# Mutating a minibinder against a DUF4265 protein from Paenibacillus faecis

Target, a DUF4265 domain-containing protein (possibly just one domain of it): MRTCEVGQSGVRTIKKSDQIQLCFDDKGGEVEVLDVVFIDEDTVALEENPIFNDQVSYGDIVRVKKVKEVYYYIETIKKSELIKLSWLLSKEVSESQELENLKDKVTKNAGRCERVFGGLLLLNIPKKFEQEIIREMKIILNTEG

Starting minibinder, 94 residues: SLQQPVAKALLTLMRDLGFDVEKLKKAPQPDFSKVNAEEFEKKIKKKGAKDVKPELKKDGSLEIEQNSKEIFLYVKIDKEGFLLDGEYIDKRLQ

Backbone model:
């Protein structure tokens, strides 16, 4: 879904985001570069899913501490209403009309679809749709193989 | 969810094997056939992962098997990152 509206013709419609290095351990080894929106100097809203870390996801509001050029994760203040689901898909499923229909359904219901690479699909969806989306994906996977 | 354990395990294994995640996000189609096989094997041996058996095939496909007390995971992806074969068993549910 659209997470940012690009300003046109001098109209300020920007959702200003910043890119930070977010570290999830206390020694600086688990760092991911993420787009965020600062709520204040030690609180950010995540504007994308981490690739490797699964403690936080798109839309979470998290407390951070800046040390030099790195922001350290402290705690999640508010979890997003959206849950994160992921699948590793074949090329046939990834290019199928059935998957496109599912992705459209997700986007129309306040969700977000992200293809990380190859067949790796991430969805952020309202929790109330979790079981329906899982069921529909199972059908797609059983039909397309 | 049923597929989240596979994706999480694959991503973690790829990071542990030294894949540059930022390059994967920027490439519309990754190409694992361009990975230096000798450097890949060297990194695998250096990490010494006992429950994980990654293998990079000559055609660029990547095969990963993880067998622990808690799970069995097998994944094969083609050189562009699409699933060719996979199996996941949560041994705690058996």
């Amino acid at each position: 879904m659209r997470t940012c509206e690009v300003g046109q013709s001098g109209v300020r419609t920007i959702k200003k985001s910043d890119q930070i290095q977010l570290c999830f351990d206390d020694k600086g080894g688990e760092v991911e570069v993420l787009d965020v929106v600062f709520i204040d100097e030690d609180t950010v809203a995540l504007e994308e899913n981490p690739i490797f870390n699964d403690q936080v996801s798109y839309g979470d509001i998290v407390r951070v501490k800046k040390v030099k050029e790195v922001y350290y994760y402290i705690e999640t203040i508010k979890k997003s209403e959206l849950i994160k689901l992921s699948w590793l898909l074949s090329k046939e499923v990834s290019e199928s009309q059935e998957l496109e229909n599912l992705k459209d359904k997700v986007t129309k219901n306040a969700g977000r679809c992200e293809r990380v690479f190859g067949g790796l699909l991430l969805l952020n969806i309202p929790k109330k749709f979790e079981q329906e989306i899982i069921r529909e994906m199972k059908i797609i996977l059983n039909t397309e193989g | 969810s049923l597929q989240q354990p596979v994706a999480k395990a694959l991503l973690t294994l790829m990071r542990d094997l030294g894949f540059d995640v930022e390059k994967l996000k920027k490439a519309p189609q990754p190409d694992f056939s361009k990975v230096n096989a000798e450097e890949f094997e060297k990194k695998i041996k250096k990490k010494g992962a006992k429950d994980v058996k990654p293998e990079l095939k000559k055609d660029g496909s990547l095969e990963i098997e993880q067998n622990s007390k808690e799970i069995f995971l097998y994944v094969k992806i083609d050189k562009e990152g699409f699933l060719l074969d996979g199996e996941y068993i949560d041994k705690r549910l058996q």

The site on the target combines a hydrophobic patch (I51, F52, F117, L120) with a strand running from L85 to L88 and the loop that follows it. Charged target residues at the site include E48, D54 and K91.

In the starting binder, L11, M14, V21 and L24 cover the patch, while the beginning of helix 1 lies along the strand. A binder loop, E80 to L83, forms backbone hydrogen bonds with target L89 and G119. Binder K8, K25 and E80 make salt bridges with target D54, E48 and K91, respectively.

All structures here are modelled, so every effect on binding is a prediction rather than a measurement. Each candidate is built on and compared with the template, meaning the best design so far.

## P30T+G81T+F82A

With P30T+G81T+F82A, predicted affinity is much lower. Binder F82 normally rests against target S90, K91, S94, G118 and G119, whereas the small alanine only grazes F117. T81 meets target K91 but lacks the glycine's backbone hydrogen bond to G119, and T30 gives up the proline's contact with F117. The pose also shifts. Losing the aromatic ring is a plausible cause, though the three mutations cannot be separated.

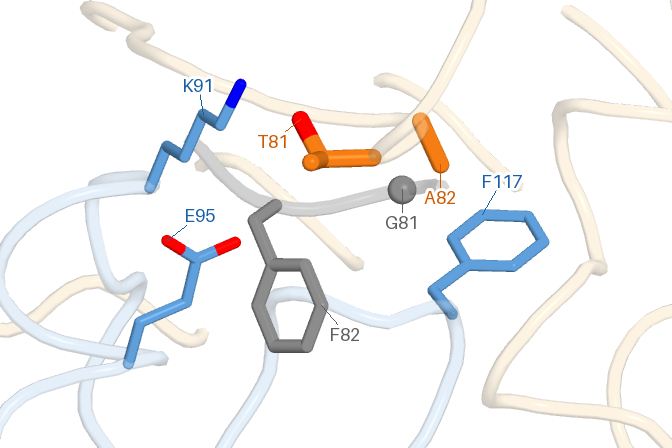
F82A and G81T near target K91, E95 and F117, with the old binder laid onto the new pose (old side chains gray, new ones orange, target residues blue). Each close-up shows one of several predicted models, with close polar atoms joined by dashes; the text counts only contacts that most of the models share.

## K8V+E80Q+G81S

K8V+E80Q+G81S is strongly disfavored by the calculation. No reliable pose emerges, so only the old contacts can guide us. The binder loses the charges that pair with target D54 and K91, along with the glycine bonded to G119. Glycine can adopt backbone angles that strain other residues, which may matter in this loop.

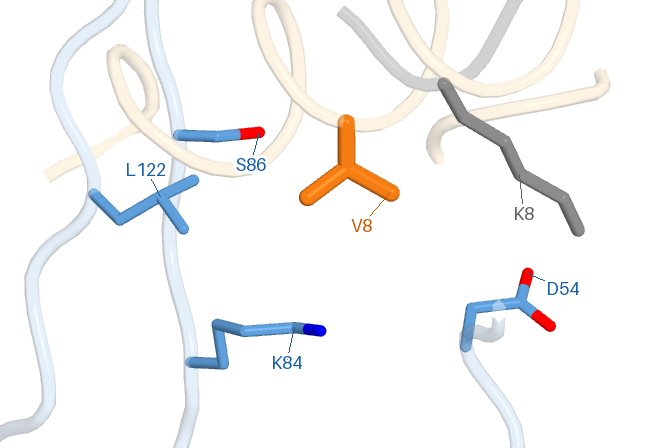
K8V overlaid on the template's pose, near target D54, K84, S86 and L122.

## S1F+Q4F+L24M

S1F+Q4F+L24M leaves predicted affinity about the same, and the template stays. Binder F1 reaches target W87 and L141, where the serine had no stable partner. F4, however, only brushes S86, while the glutamine lay against both L85 and S86. M24 keeps the leucine's contact with target F117, as suits a similarly hydrophobic side chain. Gains and losses may cancel.

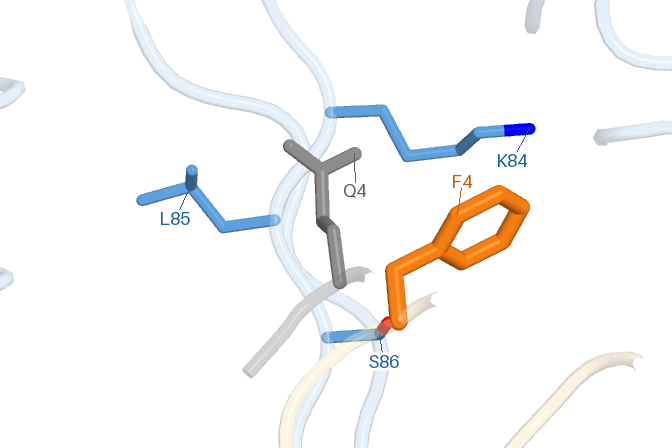
Q4F beside target K84, L85 and S86.

## Q4N+K8R+F82E

The Q4N+K8R+F82E candidate is predicted to bind far worse and cannot be placed with confidence. Two mutations are conservative: asparagine shortens the side chain facing target L85 and S86, and arginine keeps the positive charge opposite D54. F82E is the main suspect, since it puts a carboxylate where a ring lay against target G118 and G119, but it is not tested alone.

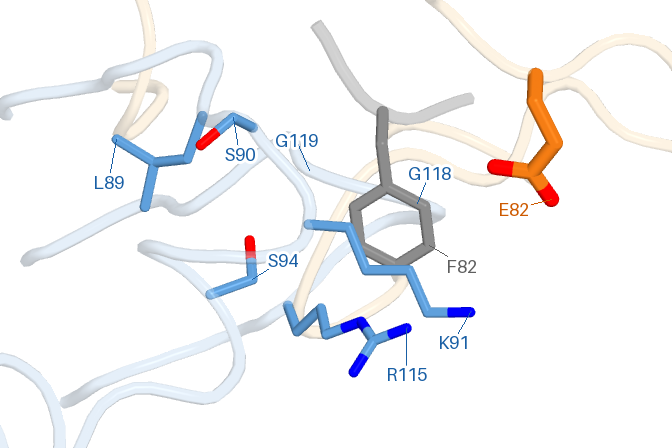
F82E overlaid on the template's pose, among target S90, K91, S94, G118 and G119.

## L83A

L83A makes no real difference in silico and is not carried forward. Like the leucine, binder A83 touches target L88 and L89 and keeps the backbone hydrogen bond to L89. This position probably contributes more through its main chain than through side-chain bulk.

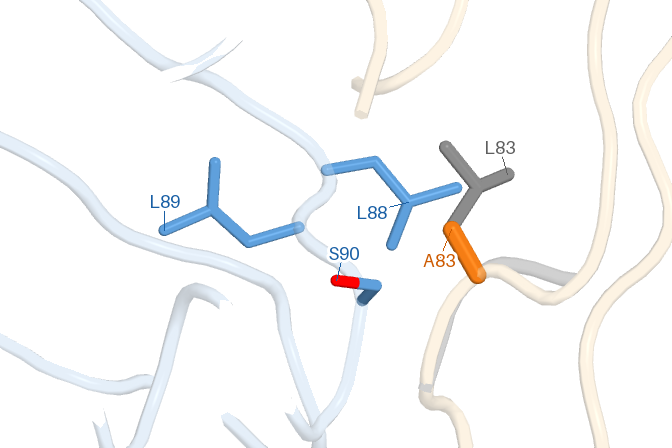
L83A next to target L88, L89 and S90.

## P28L

For P28L, predicted affinity is essentially unchanged, so the proline stays. Binder P28 only skims target R115, while L28 forms a backbone hydrogen bond with G118. Binder A7 also picks up target W87. Extra contacts in a model do not necessarily add up to a better design.

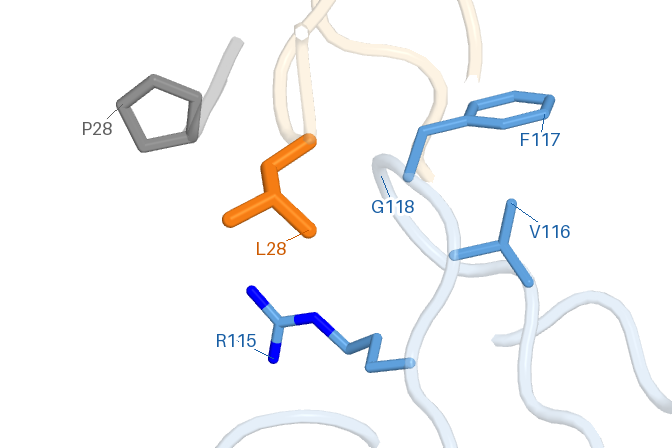
P28L alongside target R115, V116, F117 and G118.

## L11P

L11P is predicted to bind better and becomes the template. Binder position 11, in helix 1, keeps target I51 and F52 and trades L120 for F117. Elsewhere, binder V21 gains F117 and P28 bonds to the backbone of G118, though L10 loses L88 and binder E22 approaches the like-charged target E32.

Proline usually disrupts a helix, so this is surprising. It may reseat helix 1 on the patch, but the contacts offer no clear explanation.

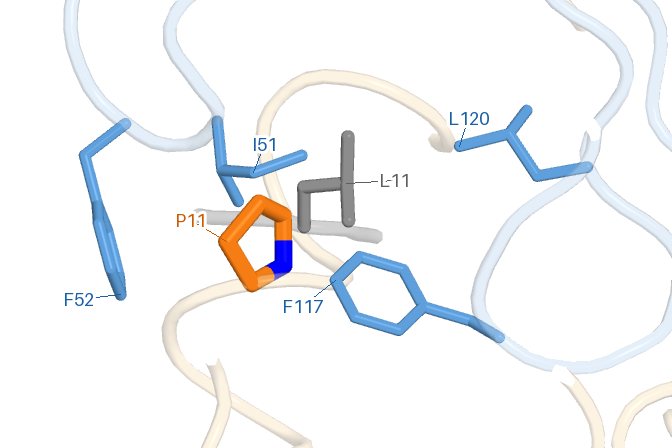
L11P facing target I51, F52, F117 and L120.

## Q3L+L10F+F82S

Q3L+L10F+F82S underperforms badly in silico, with no trustworthy pose. Binder Q3 has no lasting target contact in this template, but L10 sits against target F117 and L120, where phenylalanine could be crowded. Serine is also far too small to cover the surface that F82 occupies. Either could account for the drop.

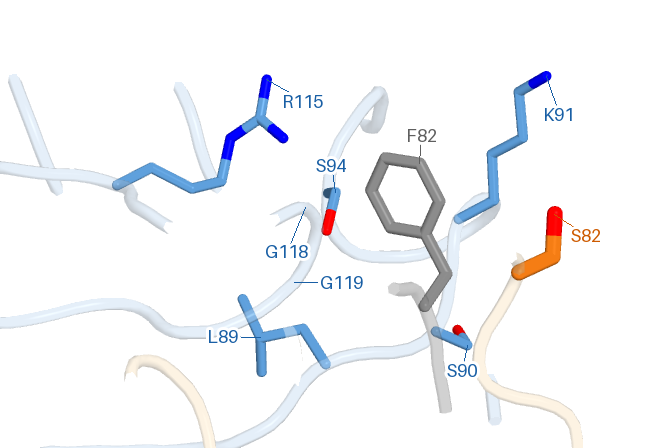
F82S overlaid on the template's pose, near target S90, K91, S94, G118 and G119.

## K45E+K57F+G86A

With K45E+K57F+G86A, the modelled interface improves, and all three mutations enter the template. These binder positions lie in helix 2, strand 1 and strand 4, and none holds a contact with the target before or after. Binder A7 now settles against target S86, W87 and L88, while P11 loses F117 and I77 loses L88. An indirect effect through the binder's fold is plausible, but no single mutation can take the credit.

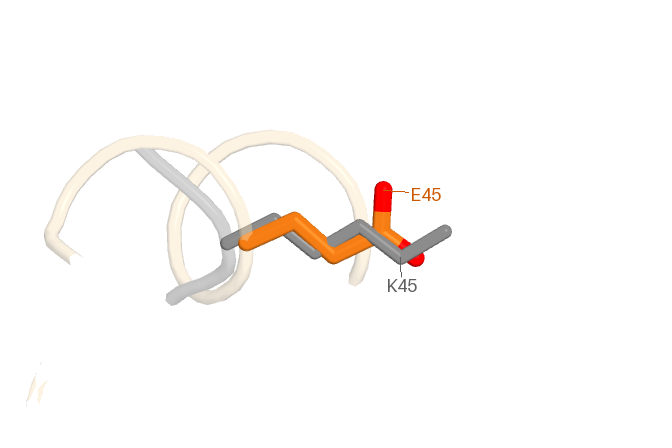
K45E, with the old binder laid onto the new pose and no target residue close enough to draw.

## A37M+F57K+I71L

Predicted affinity is far lower for A37M+F57K+I71L. These positions are also away from the interface, yet binder A7 loses target L88, E22 loses its hydrogen bond to the V33 backbone, and K25 loses a salt bridge to E114. F57K undoes one of the previous mutations, but its two companions prevent us from blaming that reversal.

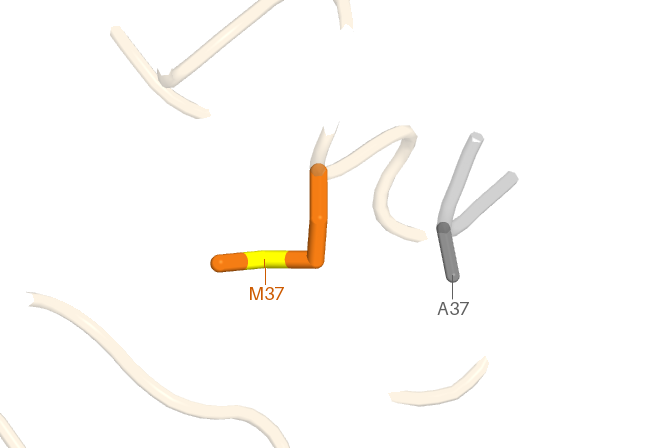
A37M, with the old binder laid onto the new pose and no target residue within drawing range.

## S1M+P11L+I77W

S1M+P11L+I77W makes the modelled interface deteriorate sharply. Binder M1 only grazes target W87, and W77 lacks even the isoleucine's faint contact with L88. The restored L11 touches target I51, F52 and F117, where the proline in this template touches I51, F52 and L120. The pose moves, and binder A7 loses S86 and W87, suggesting that helix 1 sits less well along the target strand.

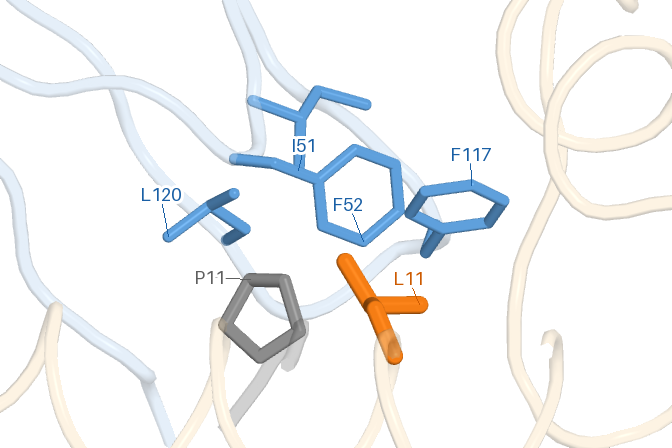
P11L shown with target I51, F52, F117 and L120.

## K8N+V21W+G81T

The calculation heavily disfavors K8N+V21W+G81T and yields no dependable complex. Binder K8 is only marginally in contact with target D54 and S86 at this stage. V21 fits against target I51 and F52, where tryptophan may be too bulky, and G81T again alters the residue bonded to G119. Their shares of the loss are unknown.

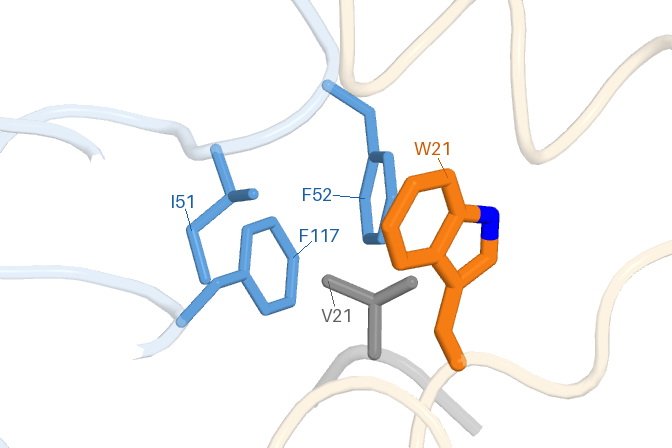
V21W near target I51, F52 and F117.

## K25W+F82E+L83N

K25W+F82E+L83N is predicted to bind much worse, and its placement is uncertain. In the template, binder K25 pairs with target E48 and E114 while leaning on I51 and V116. Tryptophan could supply nonpolar contact but cannot form those salt bridges. The other two mutations replace neighboring hydrophobic residues with polar ones in the loop facing target L88 to S94.

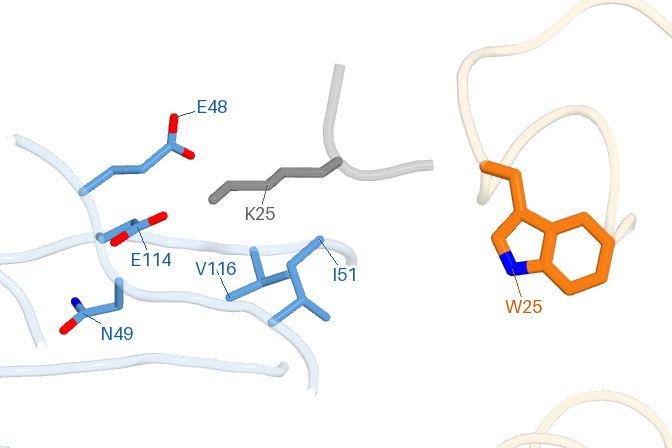
K25W overlaid on the template's pose, near target E48, I51, E114 and V116.

## L10Y+V75P+G81A

L10Y+V75P+G81A falls far short of the template in silico, again without a credible pose. Tyrosine adds bulk and a hydroxyl where binder L10 meets target L88 and F117. V75 hardly reaches the target, but proline could disturb the binder's strand 3. G81A adds a methyl group to the residue bonded to target G119. Any of these could contribute.

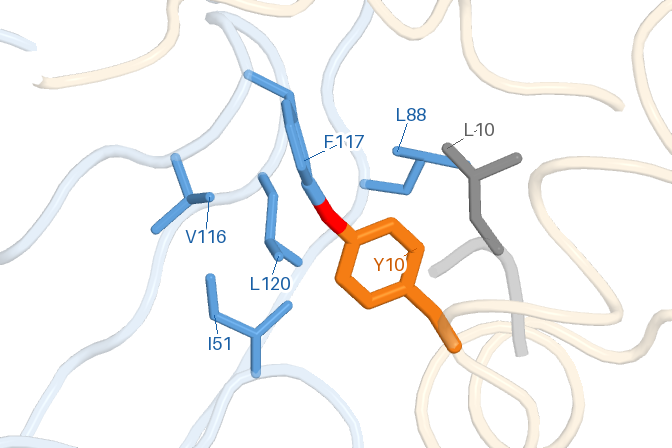
L10Y among target I51, L88, V116, F117 and L120.

## V21P

V21P has lower predicted affinity than the template. The valine, in a binder loop, touches target I51 and F52, but the proline retains only F52. Nearby, binder K25 gains a hydrogen bond to the V33 backbone while losing E114 and V116. Binder E22 moves away from target E32, which apparently does not compensate. In this background, proline seems to fit the loop less well to the patch.

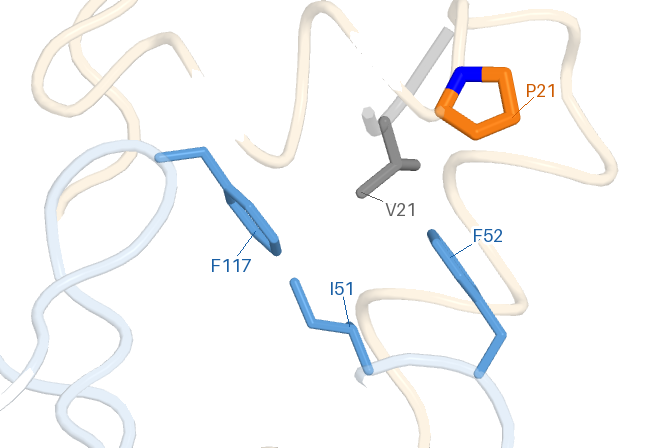
V21P beside target I51, F52 and F117.

## P11L

On its own, P11L is predicted to bind far worse. Leucine meets the same target residues as proline (I51, F52 and L120), so the local contacts do not explain the result. Elsewhere in helix 1, binder A7 loses target S86 and L10 loses F117, while Q3 gains W87. The placement of the helix may be what matters.

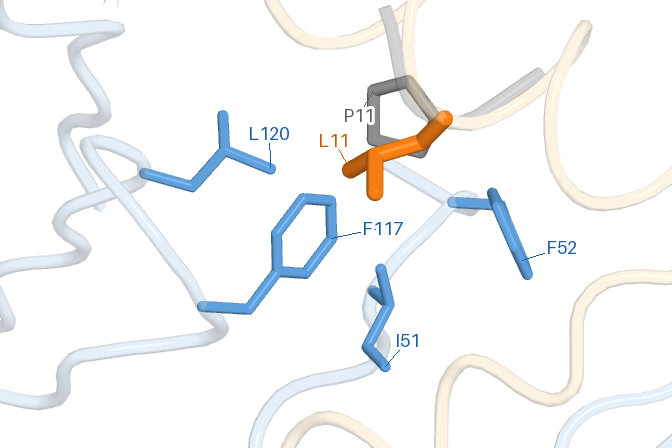
P11L against target I51, F52, F117 and L120.

## P11L+V21P+D31E

P11L+V21P+D31E outperforms the template in silico and replaces it. Binder L11 now lies against target F117 and L120, leaving I51 and F52, which P21 covers along with E32. Binder Q3 gains target W87, L141 and a backbone hydrogen bond to L88. Binder E22 no longer crowds target E32, though L10 loses its firm contact with L88 and F117. Position 31 makes no stable target contact with either acidic side chain.

Both P11L and V21P are disfavored alone, so their effects depend on context. They may divide the patch between them more effectively, but D31E is never isolated and could also matter.

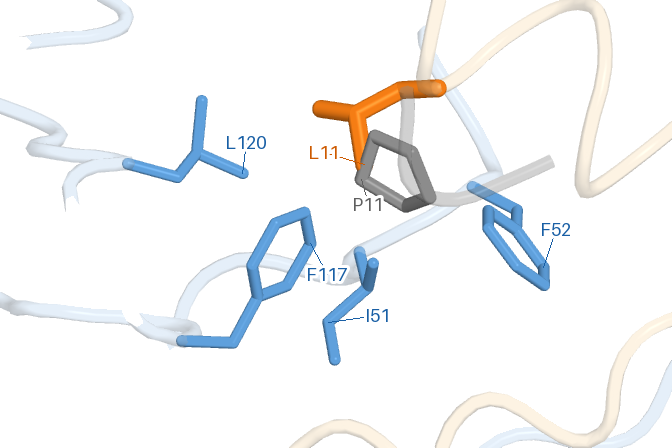
P11L in the triple mutant, with target I51, F52, F117 and L120.

## L10E

With L10E, predicted affinity is much lower. The glutamate actually makes more contact with target L88 than the leucine does, but it brings a charge to a hydrophobic surface, likely at a desolvation cost. Backbone hydrogen bonds also disappear between binder Q3 and target L88, and between binder K26 and target V116.

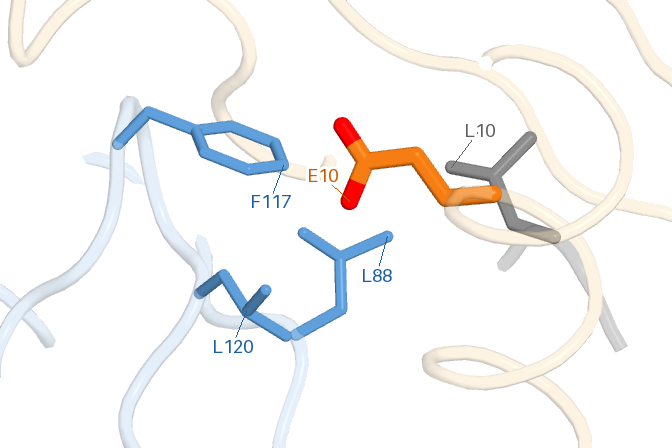
L10E near target L88, F117 and L120.

## The resulting design

The best design overall is the P11L+V21P+D31E candidate: SLQQPVAKALLTLMRDLGFDPEKLKKAPQPEFSKVNAEEFEKKIEKKGAKDVKPELFKDGSLEIEQNSKEIFLYVKIDKEGFLLDAEYIDKRLQ

Position 11 is leucine again, so the net change from the start is V21P+D31E+K45E+K57F+G86A. The design is predicted to bind far better than the starting binder, and its interface is modelled with confidence. Only P21 among the changed residues touches the target.

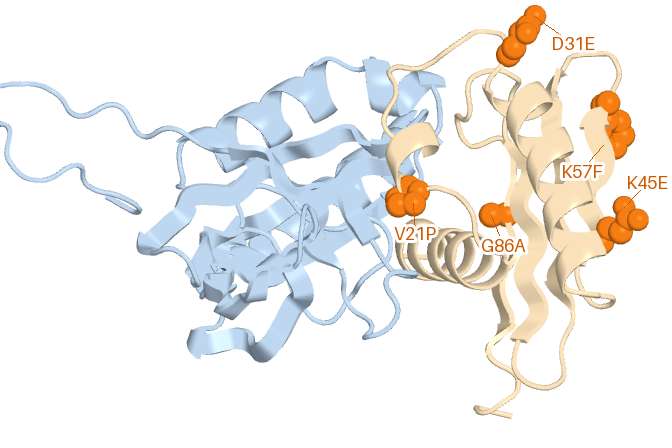
The final complex, with the target pale blue, the binder pale orange and side chains that differ from the start as orange spheres.

## What this target wants from a binder

The predictions favor nonpolar cover for target I51, F52, F117 and L120, supplied by binder L11, M14, F19, P21, L24 and F32. Positions 11 and 21 are best chosen together, since the preferred residue changes with the background. At position 10, keep leucine and avoid a negative charge.

Along the target's S86 to L89 stretch, the favored design places a small A7 and makes backbone hydrogen bonds from Q3 and L83, where alanine also serves. Keep glycine at binder position 81 and phenylalanine at 82. Every candidate replacing either is strongly disfavored, although all of those carry other mutations too.

Around the rim, the best model pairs binder K8 and K25 with target D54 and E48, and binder E80 with target K91, so complementary charges are the safer choice there. Finally, avoid assuming that distant binder positions are neutral: mutations with no target contact move predicted affinity in both directions.